The target was a bacteriocin immunity protein from Lactococcus sp. S-13.

Target sequence: MKEEFSMGIFSPSAANFNVGETALLEQLINLILNPETTKDERAALTTAKKALEQKTSVAKVVNDLLNELMLAAVGLKMSPEMKSFYSKLYNNRSALKALETGAAGSTLLFSLFG

Starting antibody Fv, numbered sequentially along each chain: VH: EVQLVQSGGGLVKPGGSLRLSCAASGITFLVLTMSWVRQAPGKGLEWVSVIYLSGYTNYADSVKGRFTISRDNSKNTLYLQMNSLRAEDTAVYYCARRYYDDDSDSDSYYWGQGTLVTVSS VL: DIQMTQSPSSLSASVGDRVTITCRASQSIFSYLNWYQQKPGKAPKLLIYAASRLQSGVPSRFSGSGSETEFTLTISSLHPDDFATYYCQQYKSGRLYTFGQGTKVEIK

In silico complex, binder last:
């Protein structure tokens, strides 16, 4: 099933994302909204969200986000949700890079965040 | 301002079918989820079905196999196909949408007016 | 599915009282919890999202707290307009949303 979404006053069909990409986007938004997410973490998540919306490759989005979250977190202050999210991305970063352009990459993302 | 307008309710016999519709009008933000929620007379709220931005759907156990949530994004409309209706499905049905507002980094939740479905012989 | 248990099921209080309603999830939902107010014959109205974030236009006497499995809605000073039924609701990703059974607040 092909899904379209809308942003603000934009067209409902502004972008087409596979199921895995939309699962990641939804997770990014939920983390941005989480009150335990720090200001620096929220900035990193917002950057990743915008890059994904502009169709930057998932591998680049994930790599850049992991680097930004590492810098933003002073290690011990990650919320349980943020730790879970970070671990899922980190432990799967090589597979996401290797599979990014295919249905397998979308399936992996959906299994992690769907 | 976003408005959710529902249609398609009414009286139906057990075993029958109805299709509920929920059309949105106004400015549309990023839609995270679209849902159907029902409330039997004098009872609490029950989340019946959800469709996520990813296209993933889920259903309450009481309606699995009988109800189907769907959407048509080009018409900005959410549907609930209800088959094999039972007396216990009698309720007011609400549509609900979760919106994310990029400008304020906030959730917004909008509800339809409710549609009565009565399943009675 | 994630079970949400509210307590109490009902309470009576006077104008000006502090009211506290609790909600427990059967598993961690992090902070993915909403609080709604519903008056008879009306659709629910969102008060609080993400466990503690106040929806625009909601009076500041309403507040939410908690995370993981235990959550609290507090009305710091009850107003006559607050007579209603209150529901918690989880929205954890990949899950069906579920409500608590509701708490009816009656004003003495």
């Amino acid at each position: 099933m092909k899904e379209e979404f809308s942003m603000g006053i934009f067209s409902p069909s502004a972008a087409n994302f596979n199921v895995g990409e939309t699962a990641l986007l939804e997770q990014l938004i939920n983390l941005i909204l989480n009150p335990e997410t720090t200001k620096d973490e929220r900035a990193a998540l917002t950057t990743a969200k915008k890059a994904l919306e502009q169709k930057t490759s998932v591998a680049k989005v994930v790599n850049d986000l992991l680097n930004e979250l590492m810098l933003a977190a002073v290690g011990l202050k990650m919320s349980p949700e943020m730790k879970s999210f970070y671990s899922k991305l980190y432990n799967n970063r090589s597979a996401l890079k290797a599979l990014e352009t295919g249905a397998a990459g979308s399936t992996l993302l959906f299994s992690l965040f769907g | 301002e976003v408005q959710l307008v529902q249609s398609g309710g009414g009286l139906v016999k057990p075993g029958g079918s109805l299709r509920l519709s929920c059309a949105a009008s106004g400015i549309t933000f990023l839609v995270l989820t679209m849902s159907w929620v029902r409330q039997a007379p004098g009872k609490g709220l029950e989340w019946v079905s959800v469709i996520y931005l990813s296209g993933y759907t889920n259903y309450a156990d009481s309606v699995k196999g009988r109800f189907t949530i769907s959407r048509d994004n080009s018409k900005n409309t959410l549907y609930l196909q209800m088959n094999s209706l039972r007396a216990e499905d009698t309720a007011v049905y609400y549509c609900a949408r979760r919106y994310y507002d990029d400008d304020s980094d906030s959730d917004s939740y909008y509800w339809g007016q409710g549609t009565l479905v009565t399943v009675s012989s | 599915d994630i079970q949400m248990t509210q307590s109490p099921s009902s309470l009576s209080a006077s104008v000006g009282d502090r009211v506290t309603i609790t909600c427990r999830a059967s598993q961690s939902i992090f902070s993915y919890l909403n609080w709604y107010q519903q008056k008879p014959g009306k659709a629910p109205k969102l008060l609080i999202y993400a466990a503690s974030r106040l929806q625009s236009g909601v009076p500041s006497r309403f507040s939410g707290s908690g995370s993981e499995t235990e959550f609290t809605l507090t009305i710091s000073s009850l107003h006559p307009d607050d007579f209603a039924t209150y529901y918690c609701q989880q929205y954890k990703s990949g899950r069906l949303y579920t409500f608590g059974q509701g708490t009816k607040v009656e004003i003495k």

All structures and binding outcomes described here are computational predictions, with no experimental measurement behind them.

## Trial 1

The starting design served as the first template, meaning the best design to date. Light-chain p.Phe30Arg/p.Ser31Phe, both in CDR-L1, was predicted to be very harmful. Light-chain Phe30 had rested against target Pro80 and Glu81, while Ser31 had grazed the target loop at Asn34 and Pro35. The variant could not be placed reliably on the target, so its contacts could not be interpreted. Either loss of the aromatic ring at position 30 or added bulk at position 31 may have been responsible. The template was kept.

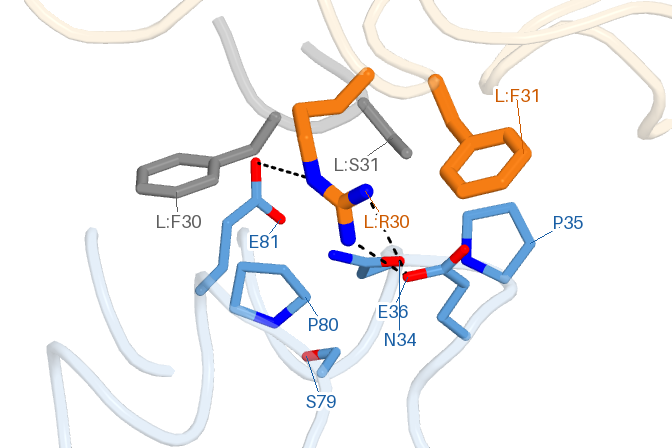
Light-chain p.Phe30Arg/p.Ser31Phe near target Asn34, Pro35, Pro80 and Glu81, with old side chains in gray, new ones in orange and target residues in blue. Here and below, any dashes link polar atoms that lie close in one sampled model; only those that persist from model to model count as bonds in the text.

## Trial 2

With heavy-chain p.Leu30Ile/p.Leu53Lys, predicted binding was reduced. In CDR-H1, Leu30 had lightly touched target Phe5 and Ile29, whereas isoleucine made no lasting contact. In CDR-H2, Leu53 had brushed target Thr22 and Leu25, and lysine was equally marginal beside Ala15 and Thr22. The binder also moved on the target. These small contact changes did not clearly explain the decline, and neither substitution was retained.

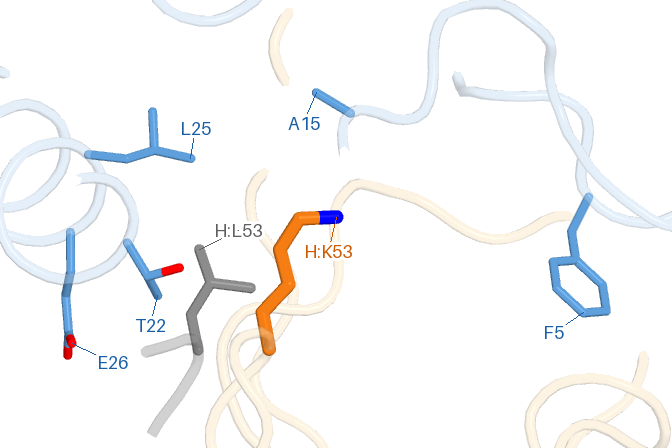
Heavy-chain p.Leu53Lys near target Ala15, Thr22 and Leu25.

## Trial 3

Heavy-chain p.Leu53Arg with light-chain p.Arg53Ile left predicted binding essentially unchanged. The long heavy-chain arginine lay against target Ala14 and Phe17, replacing the leucine's slight contacts with Thr22 and Leu25. In CDR-L2, Arg53 had hydrogen-bonded to the backbone of target Leu33; isoleucine could not, and instead met the nonpolar ring of target Pro35. Gains and losses may have balanced, and the template stayed as it was.

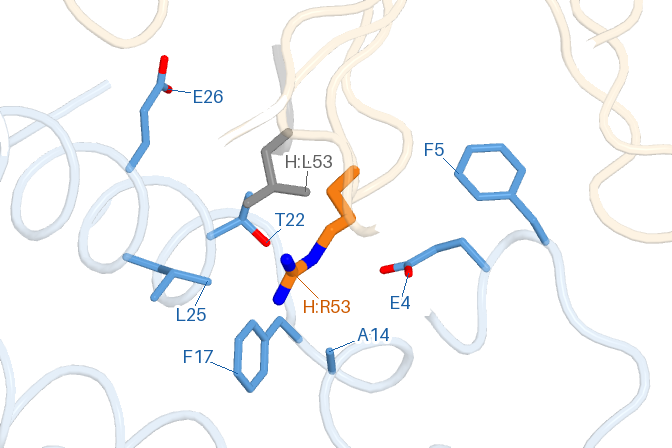
Heavy-chain p.Leu53Arg with target Ala14, Phe17, Thr22 and Leu25.

## Trial 4

Heavy-chain p.Asp103Glu with light-chain p.Gly94Tyr outperformed the template in silico. Neither acid at CDR-H3 position 103 engaged the target persistently. In CDR-L3, Gly94 had only skimmed target Gly114, but tyrosine lay against target Ala23, Glu26, Phe110 and Gly114 and hydrogen-bonded to Glu26. A ring bearing a hydroxyl plausibly suited this mixed nonpolar and acidic surface.

The binder also repositioned: heavy-chain Thr28 bonded to the backbone of target Gly8, heavy-chain Val31 and Met34 reached target Ile9, and heavy-chain Tyr100 lost contact with target Lys49. This trial alone could not divide the credit between the substitutions. Both entered the template.

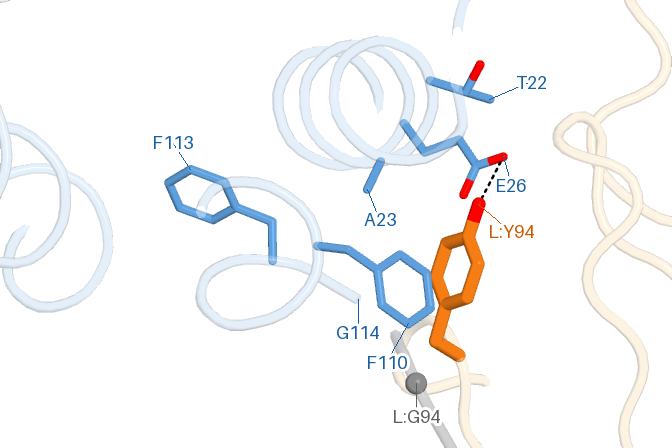
Light-chain p.Gly94Tyr among target Ala23, Glu26, Phe110 and Gly114.

## Trial 5

Heavy-chain p.Asp102Ser with light-chain p.Phe30Gly was expected to reduce affinity sharply. Asp102 in CDR-H3 had formed a salt bridge with target Lys49, despite lying near the like-charged target Glu53; serine only just reached the lysine. Light-chain glycine gave up the ring contact with target Pro80 and scarcely met Glu81. The recent CDR-H1 contacts with target Gly8 and Ile9 disappeared, and light-chain Glu68 came near target Glu81, another acid. Losing the salt bridge, the aromatic contact or both probably mattered, and the pair was discarded.

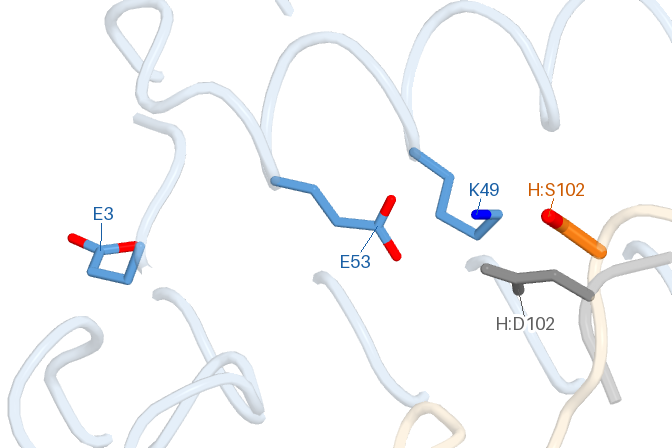
Heavy-chain p.Asp102Ser near target Lys49 and Glu53.

## Trial 6

The combination heavy-chain p.Leu30Asp/p.Asp107Tyr underperformed badly in silico. Aspartate at position 30 lost the leucine's faint contact with target Ile29. Tyrosine at CDR-H3 position 107 made fuller contact with target Leu33 than aspartate had. However, the binder settled differently, with CDR-H2 gaining contacts at target Asn18 and Val19 while CDR-H1 lost those at Gly8 and Ile9. Closer contact with Leu33 was evidently not sufficient, although neither substitution could be blamed individually. The template was unchanged.

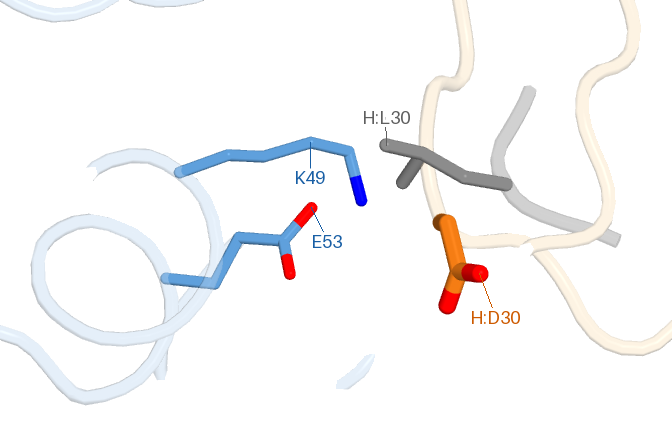
Heavy-chain p.Leu30Asp with target Lys49 and Glu53, the old binder superimposed on the new pose.

## Trial 7

Heavy-chain p.Met34Glu/p.Asp107Glu was predicted to be helpful. Met34 in CDR-H1 had lain against target Ile9 and Phe10, and glutamate abandoned these contacts. At position 107, the extra methylene of glutamate apparently allowed firmer contact with target Leu33 while preserving the negative charge. Heavy-chain Leu53 gained contacts with target Pro12 and Glu26. Other heavy-chain contacts with target Gly8 and Ile9 vanished, suggesting that this N-terminal stretch was dispensable. The two substitutions, whose effects were not separated, were carried forward together.

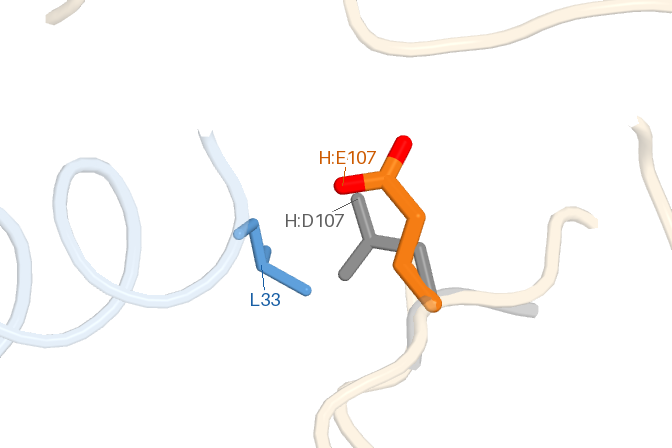
Heavy-chain p.Asp107Glu beside target Leu33.

## Trial 8

Light-chain p.Tyr94Gly greatly reduced predicted binding. Restoring glycine removed the hydrogen bond to target Glu26 and the ring contacts with Ala23, Glu26 and Phe110, leaving only a slight touch on Gly114. The backbone of heavy-chain Ser54 also lost its hydrogen bond to target Glu26. This single reversion isolated the value of the tyrosine and suggested that it had driven the gain in trial 4. Tyr94 remained in the template.

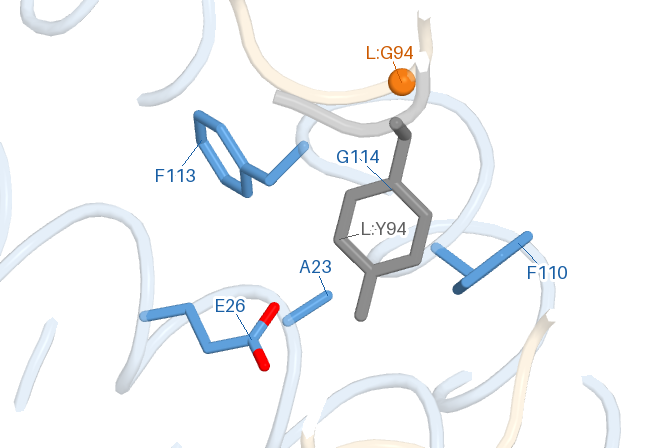
Light-chain p.Tyr94Gly with target Ala23, Glu26, Phe110 and Gly114.

## Trial 9

Heavy-chain p.Tyr109Trp, in CDR-H3, was expected to enhance affinity. Neither aromatic residue held a contact with the target, so direct interactions did not explain the result. Elsewhere, hydrogen bonds appeared from heavy-chain Tyr100 to target Lys49, light-chain Ser31 to target Glu36, and light-chain Tyr32 to the backbone of target Asn30. Those from heavy-chain Ser54 to target Glu26 and from light-chain Arg53 to target Leu33 were lost. The larger ring may have adjusted how the binding loops were supported. This variant became the template.

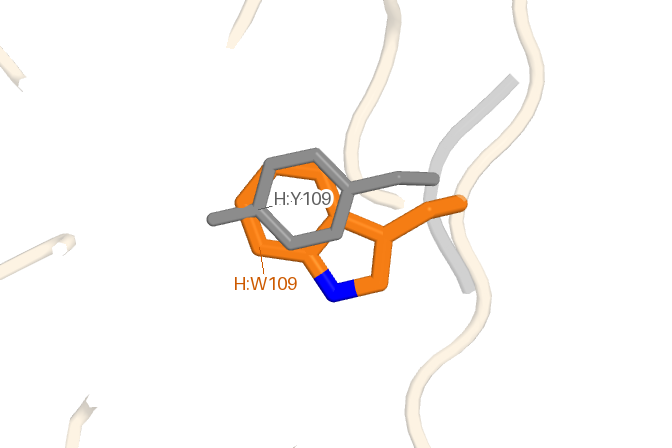
Heavy-chain p.Tyr109Trp, with no target residue near enough to be drawn.

## Trial 10

Heavy-chain p.Thr28Phe was predicted to be harmless but brought no clear benefit. Thr28 in CDR-H1 had no persistent partner in this template, whereas phenylalanine lay against target Phe5. As in trial 7, contact with the target's N-terminal stretch seemed to count for little, even between aromatic rings. The substitution was not adopted.

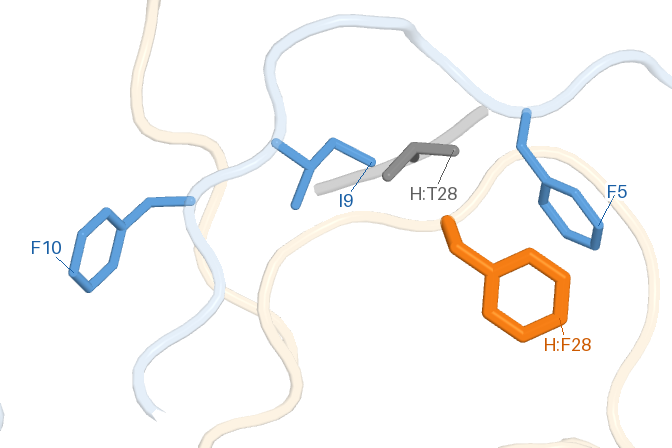
Heavy-chain p.Thr28Phe near target Phe5, Ile9 and Phe10.

## Trial 11

Predicted binding was markedly reduced by heavy-chain p.Glu107Leu with light-chain p.Ser31Lys. Leucine preserved the contact with target Leu33 but removed the charge. Light-chain lysine lost the serine's hydrogen bond to target Glu36 and only grazed that residue, despite their opposite charges. The binder was displaced, with CDR-H2 meeting target Phe17, Asn18 and Val19 while heavy-chain Leu53 left Glu26 and Tyr56 left Phe110. A similar drift had accompanied tyrosine at position 107 in trial 6, hinting that an acid there helped maintain the orientation. The template was retained.

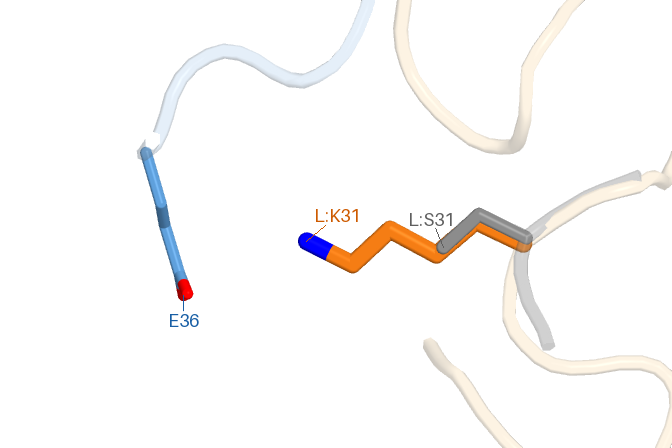
Light-chain p.Ser31Lys near target Glu36, the old binder superimposed on the new pose.

## Trial 12

Heavy-chain p.Gly55Arg, in CDR-H2, was predicted to be strongly harmful. Glycine had made no sustained contact, and arginine added a hydrogen bond to the backbone of target Phe17. The binder shifted, however, losing the hydrogen bonds from heavy-chain Tyr100 to target Lys49 and from light-chain Ser31 to target Glu36. The loop may have needed glycine's small size or backbone freedom, so that the new bond came at the expense of the overall fit. Gly55 was kept.

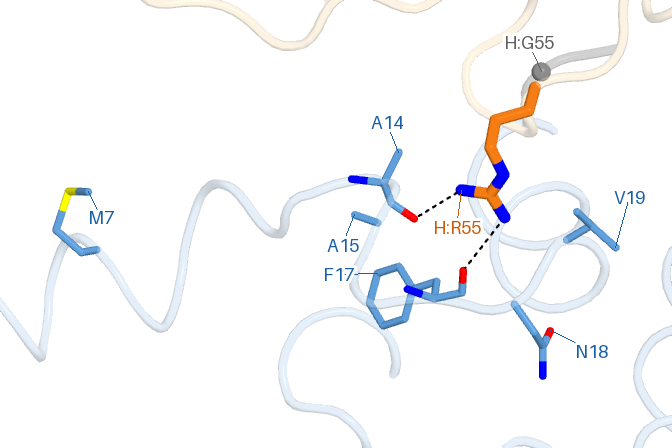
Heavy-chain p.Gly55Arg near target Phe17, Asn18 and Val19.

## Trial 13

Light-chain p.Tyr94Trp underperformed the template by a wide margin in silico. Tryptophan contacted target Ala23, Glu26, Phe113 and Gly114 and bonded to the Phe113 backbone, but lost the tyrosine's hydrogen bond to Glu26 and its contact with Phe110. The hydrogen bonds from heavy-chain Tyr100 and light-chain Ser31 also disappeared. Together with the glycine reversion, this suggested that the site called for tyrosine's shape and hydroxyl, and that aromatic bulk was not enough. The variant was set aside.

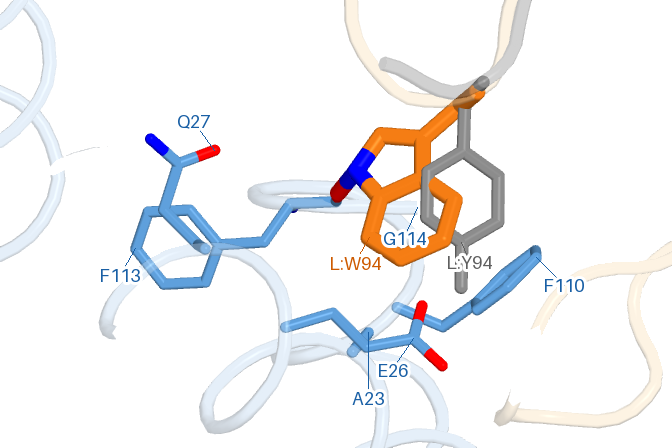
Light-chain p.Tyr94Trp among target Ala23, Glu26, Phe110, Phe113 and Gly114.

## Trial 14

With light-chain p.Ser31Lys alone, predicted binding was about the same. Lysine traded the hydrogen bond to target Glu36 for contact along the Asn34, Pro35 and Glu36 loop, and heavy-chain Tyr100 lost its hydrogen bond to target Lys49. Neither bond therefore seemed essential. Because lysine was tolerated on the same template, the large decline in trial 11 probably arose from heavy-chain p.Glu107Leu or from the combination. The template kept Ser31.

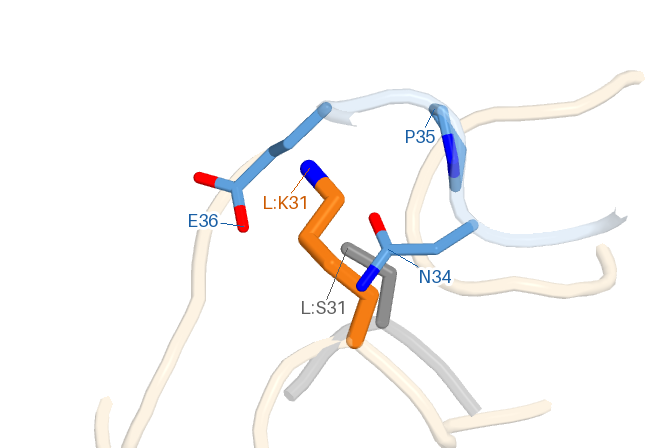
Light-chain p.Ser31Lys beside target Asn34, Pro35 and Glu36.

## Trial 15

Light-chain p.Tyr32Trp, in CDR-L1, neither outperformed nor underperformed appreciably in silico. Like tyrosine, tryptophan lay against target Asn30 and Glu81 and hydrogen-bonded to Glu81. It lost the bond to the Asn30 backbone but extended to target Leu33 and Asn34. This site apparently accepted either hydrogen-bonding aromatic residue. The substitution was not carried forward.

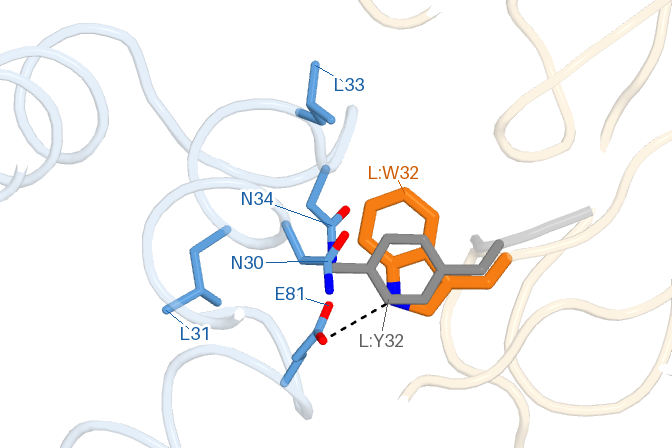
Light-chain p.Tyr32Trp with target Asn30, Leu33, Asn34 and Glu81.

## Final design and target preferences

The best design was the template from trial 9, carrying heavy-chain p.Met34Glu/p.Asp103Glu/p.Asp107Glu/p.Tyr109Trp and light-chain p.Gly94Tyr. Its predicted binding was greatly improved over the start, and its interface was modelled with confidence.

Final sequence: VH: EVQLVQSGGGLVKPGGSLRLSCAASGITFLVLTESWVRQAPGKGLEWVSVIYLSGYTNYADSVKGRFTISRDNSKNTLYLQMNSLRAEDTAVYYCARRYYDDESDSESWYWGQGTLVTVSS VL: DIQMTQSPSSLSASVGDRVTITCRASQSIFSYLNWYQQKPGKAPKLLIYAASRLQSGVPSRFSGSGSETEFTLTISSLHPDDFATYYCQQYKSYRLYTFGQGTKVEIK

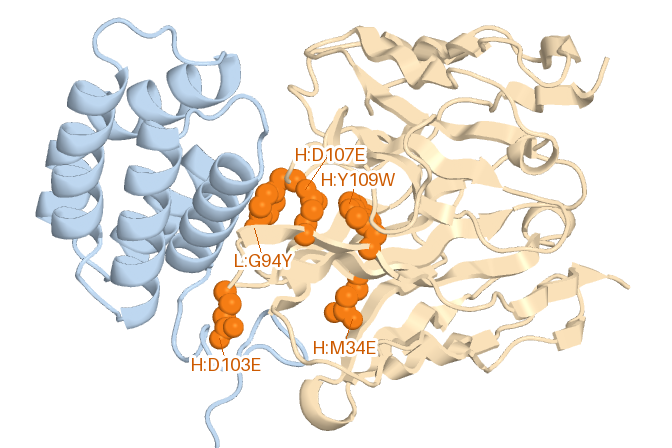
The whole final complex, with the target in pale blue, the binder in pale orange and side chains differing from the start as orange spheres.

The predictions favored a binder centered on the target helix bearing Glu26, Ile29, Asn30 and Leu33. The clearest preference was for tyrosine at light-chain 94, bonding to target Glu26 and contacting Phe110. Heavy-chain Leu32 and Tyr100 supplied nonpolar cover for target Ile29, and heavy-chain Arg98 bonded to target Asn30, although these positions were never varied. Heavy-chain Asp102 and Asp105 complemented target Lys49. Near target Pro80 and Glu81, the favored designs had phenylalanine at light-chain 30 and a hydrogen-bonding aromatic at light-chain 32. Glutamate at heavy-chain 107 appeared to suit the position beside target Leu33, and tryptophan at heavy-chain 109 helped without touching the target.

The predictions disfavored glycine or tryptophan at light-chain 94 and arginine at heavy-chain 55. Less certainly, since the substitutions came in pairs, they argued against replacing light-chain Phe30 or removing the acids at heavy-chain 102 and 107. Extra contact with the target's N-terminal stretch offered little, and drift of CDR-H2 toward target Asn18 and Val19 accompanied much weaker predicted binding.